Student: An arginine on one of the target's helices lies beside three binder side chains: one acidic, one basic and one greasy. The target is a Sphingomonas RelE/ParE family toxin from a type II toxin-antitoxin system, and the binder is a 79-residue miniprotein.

Target: MRKLRLSAVASADLRDIRQHSKTIFGAKVALDYMNGFRSVFGLLRERPLAGTVEEGLGQEVRKFSYRSHAVYYRFEDDVIDVIRILHHAQNARAQIGARQ

Starting binder: DGWTEVDPYEGFRERVLRMLRAAAKRMSPDDRALAEDEIDDLAAEIVITERSFARWMRRLRRRHPRLYKKLVRALRRVQ

Computed backbone of the complex, before any changes:
């Protein structure tokens, strides 16, 4: 099974998403939304090239959309590194930077 | 620096959640509803570690001390 890792910032992104969803919709809805991220991670392990290459975000950053958010990741040496998970309204260039 | 692996087999996560939900089923309907809500909050974490589970248990004890005691008692009977 391919290894999938979350950056410290991506882990914080997920915690923030969980907390906001729980606050607005309650624990059950938040759980369902977060289970969708778990399914996306499973998909990326099986199909690491499924995300589109995002020009201008640094070396080979890919984007995979899930509901209101997008998973930004790199795939190298059979490892999936999730860099950020951002709401579609957020500016990816400002949040990720060119040096990644 | 600060990378966290997401376990594809979910071993610890699945064992903890299964154990907690089985314990909740042994509770009265009102206690079960509250316990299940707290369990759903834990289950919404992408990665559950021993440390995060311990933190969740401490929070439950602080917020719902009577539910916490009942849950601990029920957990002992699941195993």
């Amino acid at each position: 099974m391919r290894k999938l890792r979350l950056s410290a910032v991506a882990s914080a992104d997920l915690r923030d998403i969980r907390q906001h969803s729980k606050t607005i919709f309650g624990a059950k809805v938040a759980l369902d939304y977060m289970n969708g991220f778990r399914s996306v991670f499973g998909l990326l392990r099986e199909r690491p090239l499924a995300g589109t290459v995002e020009e201008g975000l640094g070396q080979e950053v890919r984007k995979f959309s899930y509901r209101s958010h997008a998973v930004y990741y790199r795939f190298e040496d059979d490892v999936i590194d999730v860099i950020r998970i951002l709401h579609h309204a957020q500016n990816a260039r400002a949040q990720i930077g060119a040096r990644q | 620096d600060g990378w966290t692996e997401v376990d594809p087999y979910e071993g610890f996560r699945e064992r903890v959640l299964r154990m907690l939900r089985a314990a909740a089923k042994r509770m009265s309907p009102d206690d079960r509803a509250l316990a299940e809500d707290e369990i759903d909050d834990l289950a919404a974490e992408i990665v559950i570690t021993e440390r995060s589970f311990a933190r969740w248990m401490r929070r439950l004890r602080r917020r719902h001390p009577r539910l916490y005691k009942k849950l601990v008692r029920a957990l002992r009977r699941v195993q």

How do they meet?

Tutor: That arginine is Arg38. The binder's opening loop pairs with a target strand, while its second helix and the following loop lie against the target's helices. All structures and effects here come from computer prediction, not measurement. Each round alters the reference, the best binder so far. Swapped residues are the binder's, and the partners they touch are the target's.

Student: Asp37 grazes Ala27, and Glu45 rests on Arg18. Where does Asp37→Glu/Glu45→Gln stand against the start?

Tutor: Ahead in predicted binding, so it becomes the reference. Both positions keep their partners, and the contacts neither explain the gain nor show which swap provides it.

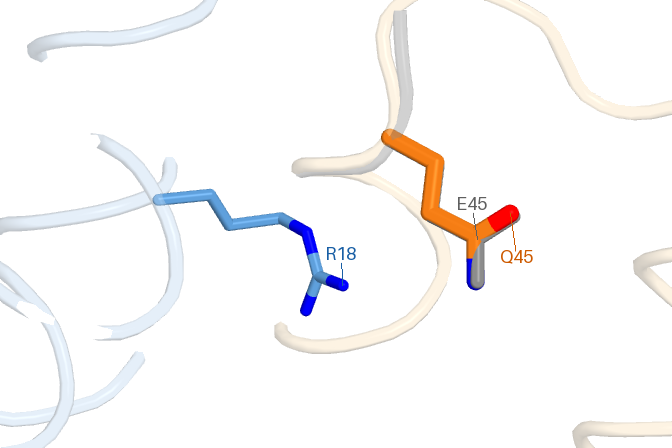
Glu45→Gln beside target Arg18, with the old side chain gray, the new orange and the target blue. Throughout, dashed lines are the polar contacts of just the one model drawn; only those that persist from model to model count as bonds in the text.

Student: Ala44, in the second helix, nestles against Arg18, Leu31 and Met34. Would Ala44→Met strengthen the grip?

Tutor: No, the modelled grip weakens. Methionine reaches Lys22, Ala27 and Ala30 but leaves Met34, and binder Asp41 loses its salt bridge to Arg18. The longer side chain probably displaces its neighbors.

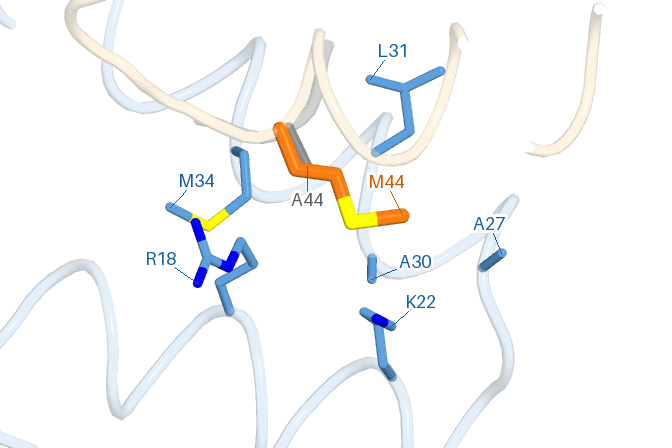
Ala44→Met among target Arg18, Lys22, Ala27, Ala30, Leu31 and Met34.

Student: In the first helix, Glu10 forms a salt bridge with Arg38, and Arg21 brushes Leu31. What comes of Glu10→Arg/Arg21→Ile?

Tutor: A reduction in predicted binding. Neither newcomer holds a steady contact, and binder Asp40 and Ala43 slip off Ala27 and Leu31, respectively. Reversing a charge near Arg38 may hurt, though either swap could be responsible.

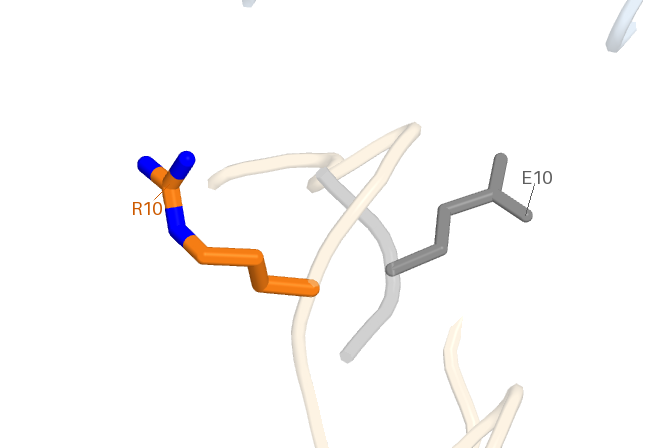
Glu10→Arg, with the old binder laid onto the new pose and no target residue close enough to draw.

Student: Asp7, in the opening loop, just reaches Arg45. Does binding go down after Asp7→His?

Tutor: No, it is predicted to go up, and this becomes the reference. Histidine also only grazes Arg45, so the contacts leave the gain unexplained.

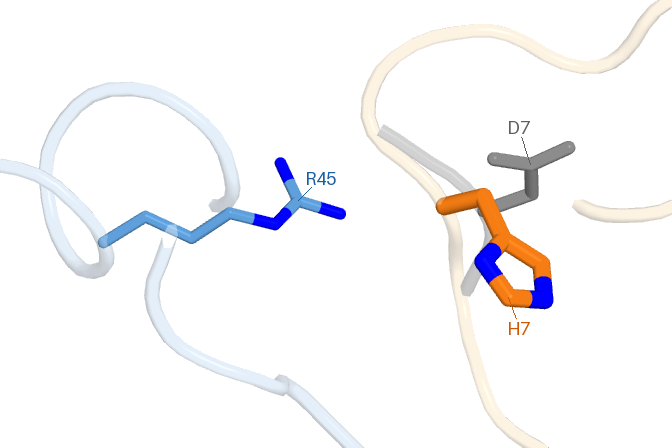
Asp7→His beside target Arg45.

Student: Glu5 leans on Lys3. Val6 packs against Leu4 and Leu6, and its backbone hydrogen-bonds to Leu4 and Arg45. Where does Glu5→Gln/Val6→Glu stand?

Tutor: Far behind the reference in the prediction, with no reliable placement of the binder. A charge among leucines is plausibly costly, but the two swaps aren't separated.

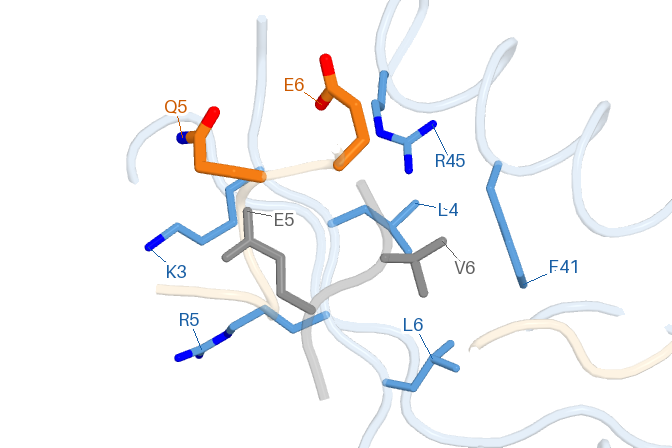
Glu5→Gln/Val6→Glu laid onto the earlier pose, near target Lys3, Leu4, Leu6 and Arg45.

Student: Would Val6→Pro alone, at that same contact with Leu4 and Leu6, tighten the hold?

Tutor: No, predicted binding falls sharply, and the pose is uncertain. Proline lacks an amide hydrogen and constrains the backbone, so it probably disrupts strand pairing. This position seems to need both a greasy side chain and an ordinary backbone.

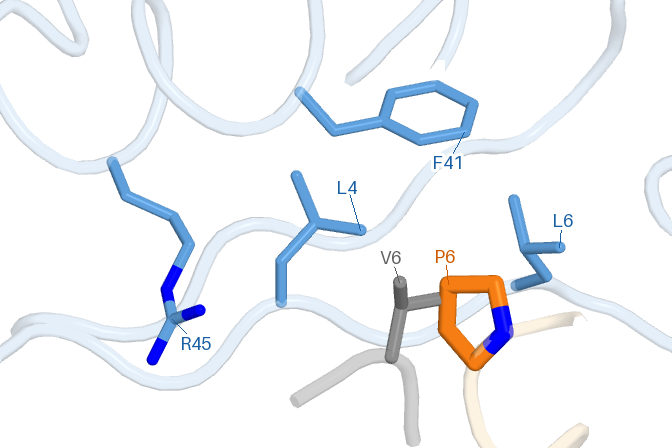
Val6→Pro near target Leu4, Leu6, Phe41 and Arg45.

Student: Thr4 pairs its backbone with Leu6, and Ala44 sits against Arg18, Leu31 and Met34. What is the outcome of Thr4→Ile/Ala44→Phe?

Tutor: A large predicted reduction, without a trustworthy pose. Given methionine's result, I suspect the ring crowds position 44, though isoleucine may contribute.

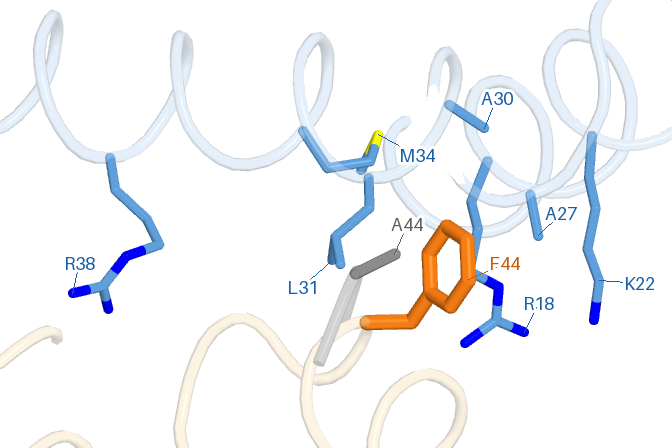
Ala44→Phe amid target Arg18, Leu31, Met34 and their neighbors.

Student: His7 skims Arg45, while Glu10 has no steady partner in the current reference. Does His7→Gln/Glu10→Asp lower binding?

Tutor: No, the prediction stays level, and the reference stands. Glutamine skims Arg45 too, and aspartate finds no lasting partner. Such loose contacts probably leave room for substitution.

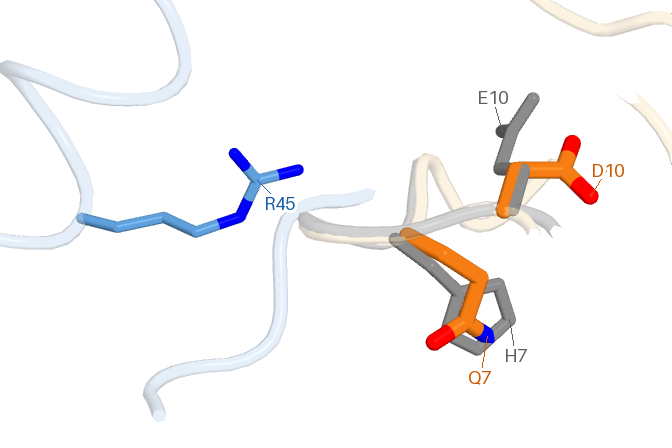
His7→Gln/Glu10→Asp, with target Arg45.

Student: Gly2 makes a backbone hydrogen bond with Ala8, and Trp3 lies across Arg5, Leu6, Ser7 and Asp81. How does Gly2→Leu/Trp3→Gln compare?

Tutor: Far behind in modelled binding, with no dependable pose. Losing tryptophan's broad surface could do this, as could losing glycine's flexibility.

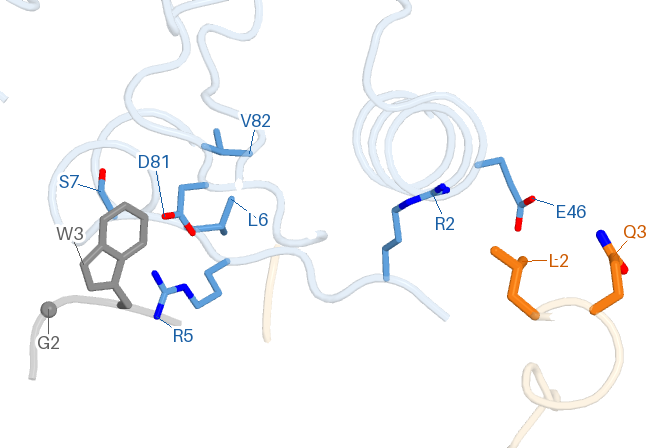
Gly2→Leu/Trp3→Gln laid onto the earlier pose, near target Arg5, Leu6, Ser7 and Asp81.

Student: Thr4 holds Leu6 through its backbone. Would Thr4→Val strengthen binding?

Tutor: No, predicted binding stays roughly where it was, so threonine remains. Valine has a similar shape and keeps the backbone bond, suggesting that the hydroxyl is dispensable.

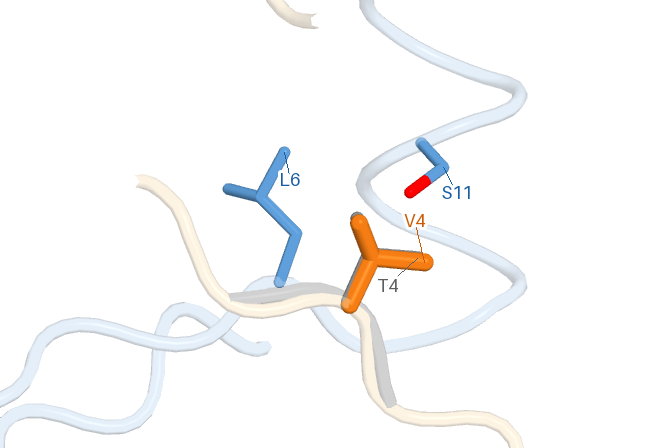
Thr4→Val near target Leu6 and Ser11.

Student: Glu5 rests against Lys3. What does Glu5→Asp do?

Tutor: It brings no meaningful predicted shift and isn't kept. Aspartate lightly touches Lys3, Leu4 and Arg5. Retaining a negative charge by this basic stretch may be enough.

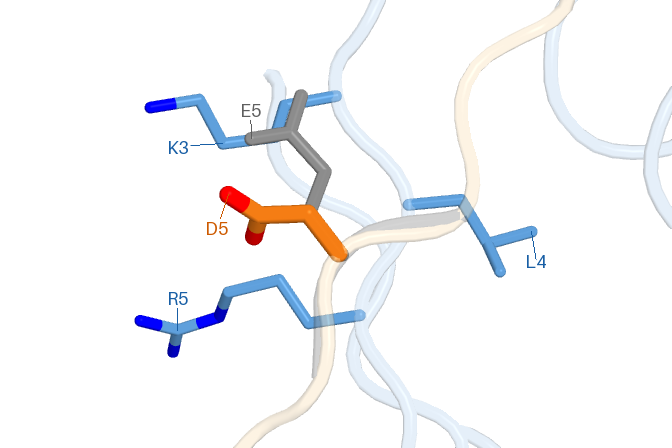
Glu5→Asp beside target Lys3, Leu4 and Arg5.

Student: Ala43 touches Leu31 and hydrogen-bonds through its backbone to Arg38, while Ala44 meets Arg18, Leu31 and Met34. Does binding drop with Ala43→Ser/Ala44→Ser?

Tutor: Yes, steeply, in the prediction. Ser44 gains a hydrogen bond to Arg18, but Ser43 hardly reaches Leu31 and loses the Arg38 bond, and binder Ile46 leaves Phe41. Hydroxyls probably suit this greasy patch poorly, and serine also favors helices less than alanine does.

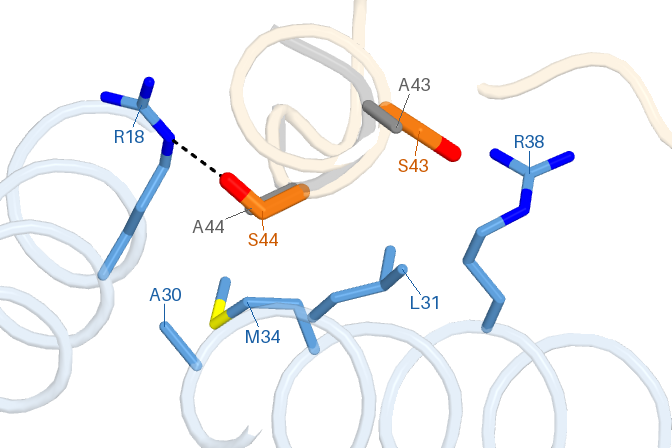
Ala43→Ser/Ala44→Ser near target Arg18, Leu31, Met34 and Arg38.

Student: Arg13 lies against Arg38 despite their like charges. Gln45 rests on Arg18, with a backbone bond to Arg38. Where does Arg13→Leu/Gln45→Glu stand?

Tutor: Behind the reference, as modelled. Leucine has no steady contact, glutamate keeps glutamine's partners, and binder Ile46 again leaves Phe41. Arginine's packing may outweigh the repulsion, or undoing the earlier swap at 45 may be the cost.

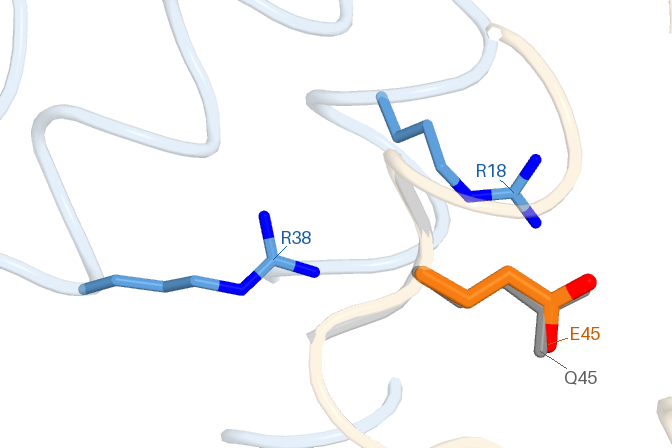
Gln45→Glu near target Arg18 and Arg38.

Student: Pro8, in the first helix, contacts Arg45, while Leu42, in the second, has no steady partner. Would Pro8→Ala/Leu42→Phe improve the grip?

Tutor: Yes, it strengthens predicted binding and becomes the reference. Neither new residue steadily touches the target, but binder His7 now packs against Arg45, while Val6 loses its bond to that arginine. The effect may be indirect, through the binder's own shape, and neither swap can claim it alone.

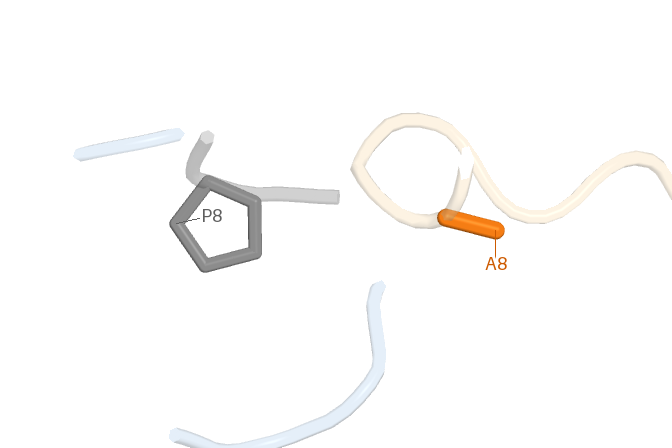
Pro8→Ala, with the old binder laid onto the new pose and no target residue near enough to draw.

Student: Asp40, in the second helix, sits on Ala27 and Leu31. What results from Asp40→Pro?

Tutor: A reduction in computed binding. Proline keeps both partners and adds Lys28, so the cost may lie in straining the helix.

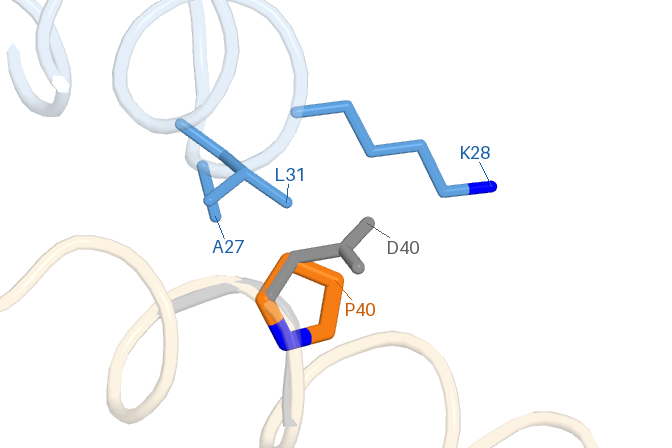
Asp40→Pro by target Ala27, Lys28 and Leu31.

Student: Thr4 still pairs with Leu6, and Glu5 leans on Lys3. Does binding fall with Thr4→Val/Glu5→Asp together?

Tutor: No, it is predicted to stay level, and the reference is unchanged. The backbone bond survives, and aspartate brushes Lys3, Leu4 and Arg5. Both swaps seem as tolerable together as apart.

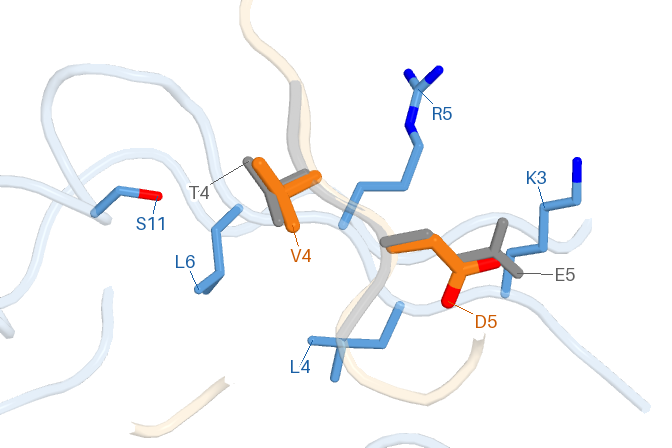
Thr4→Val/Glu5→Asp along target Lys3, Leu4, Arg5, Leu6 and Ser11.

Student: Back at Asp40, against Ala27 and Leu31, where does Asp40→Tyr stand?

Tutor: Level with the reference in the prediction, so aspartate stays. Tyrosine touches the same residues as proline did, which suggests that this position tolerates bulk and that proline's difficulty is its backbone.

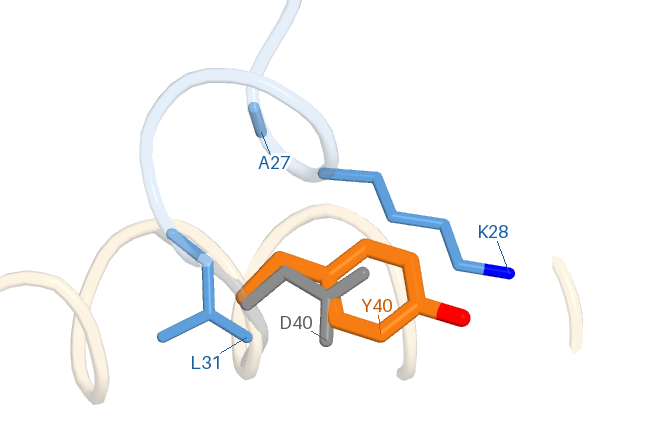
Asp40→Tyr by target Ala27, Lys28 and Leu31.

Student: Asp41 forms salt bridges with Arg18 and Lys22. Ile46, just past the second helix, packs among Leu14, Met34, Arg38 and Phe41. Would Asp41→Asn/Ile46→Ala strengthen the hold?

Tutor: No, the modelled hold weakens greatly. Asparagine loses both salt bridges, and alanine retains only Leu14 and a backbone bond to Arg38. Lost charge pairing and an underfilled pocket could both contribute.

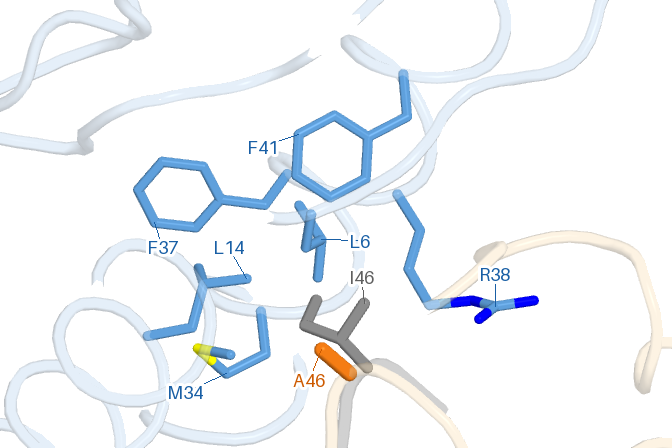
Ile46→Ala among target Leu6, Leu14, Met34, Phe37, Arg38 and Phe41.

Student: Which design comes out best?

Tutor: The one carrying Asp7→His/Pro8→Ala/Asp37→Glu/Glu45→Gln/Leu42→Phe. Its predicted binding is far better than the start's, and its modelled interface is confident.

Final binder: DGWTEVHAYEGFRERVLRMLRAAAKRMSPDDRALAEEEIDDFAAQIVITERSFARWMRRLRRRHPRLYKKLVRALRRVQ

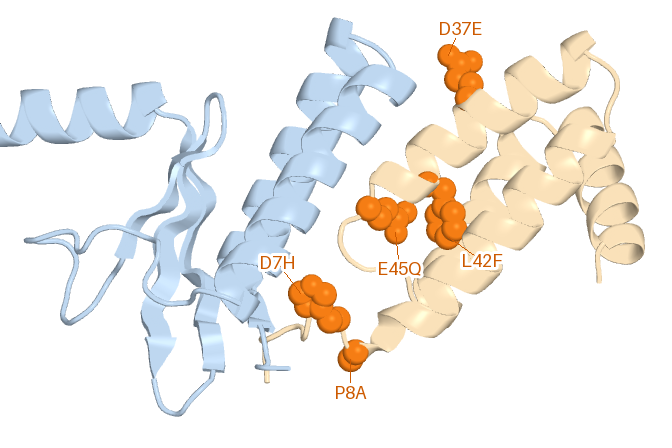
The final complex, with the target pale blue, the binder pale orange and side chains that differ from the start as orange spheres.

Student: So what does this target want from a binder?

Tutor: The predictions favor backbone pairing from binder Gly2, Thr4 and Val6 to target Ala8, Leu6 and Leu4, with a broad aromatic at binder position 3 and a greasy side chain at 6. Against the target's helices, they favor small nonpolar residues at 43 and 44, an acid at 41 facing Arg18 and Lys22, and a substantial hydrophobic residue at 46. Several of these preferences rest on paired swaps.

The gains come around that core, where His7 and the pairs Glu37/Gln45 and Ala8/Phe42 are worth keeping, while binder positions 4 and 5 accept conservative changes. The predictions argue against proline at 6 or 40, bulk at 44 and serines at 43 and 44 together, and less firmly against charge at 6 or a positive charge at 10, near the target's Arg38.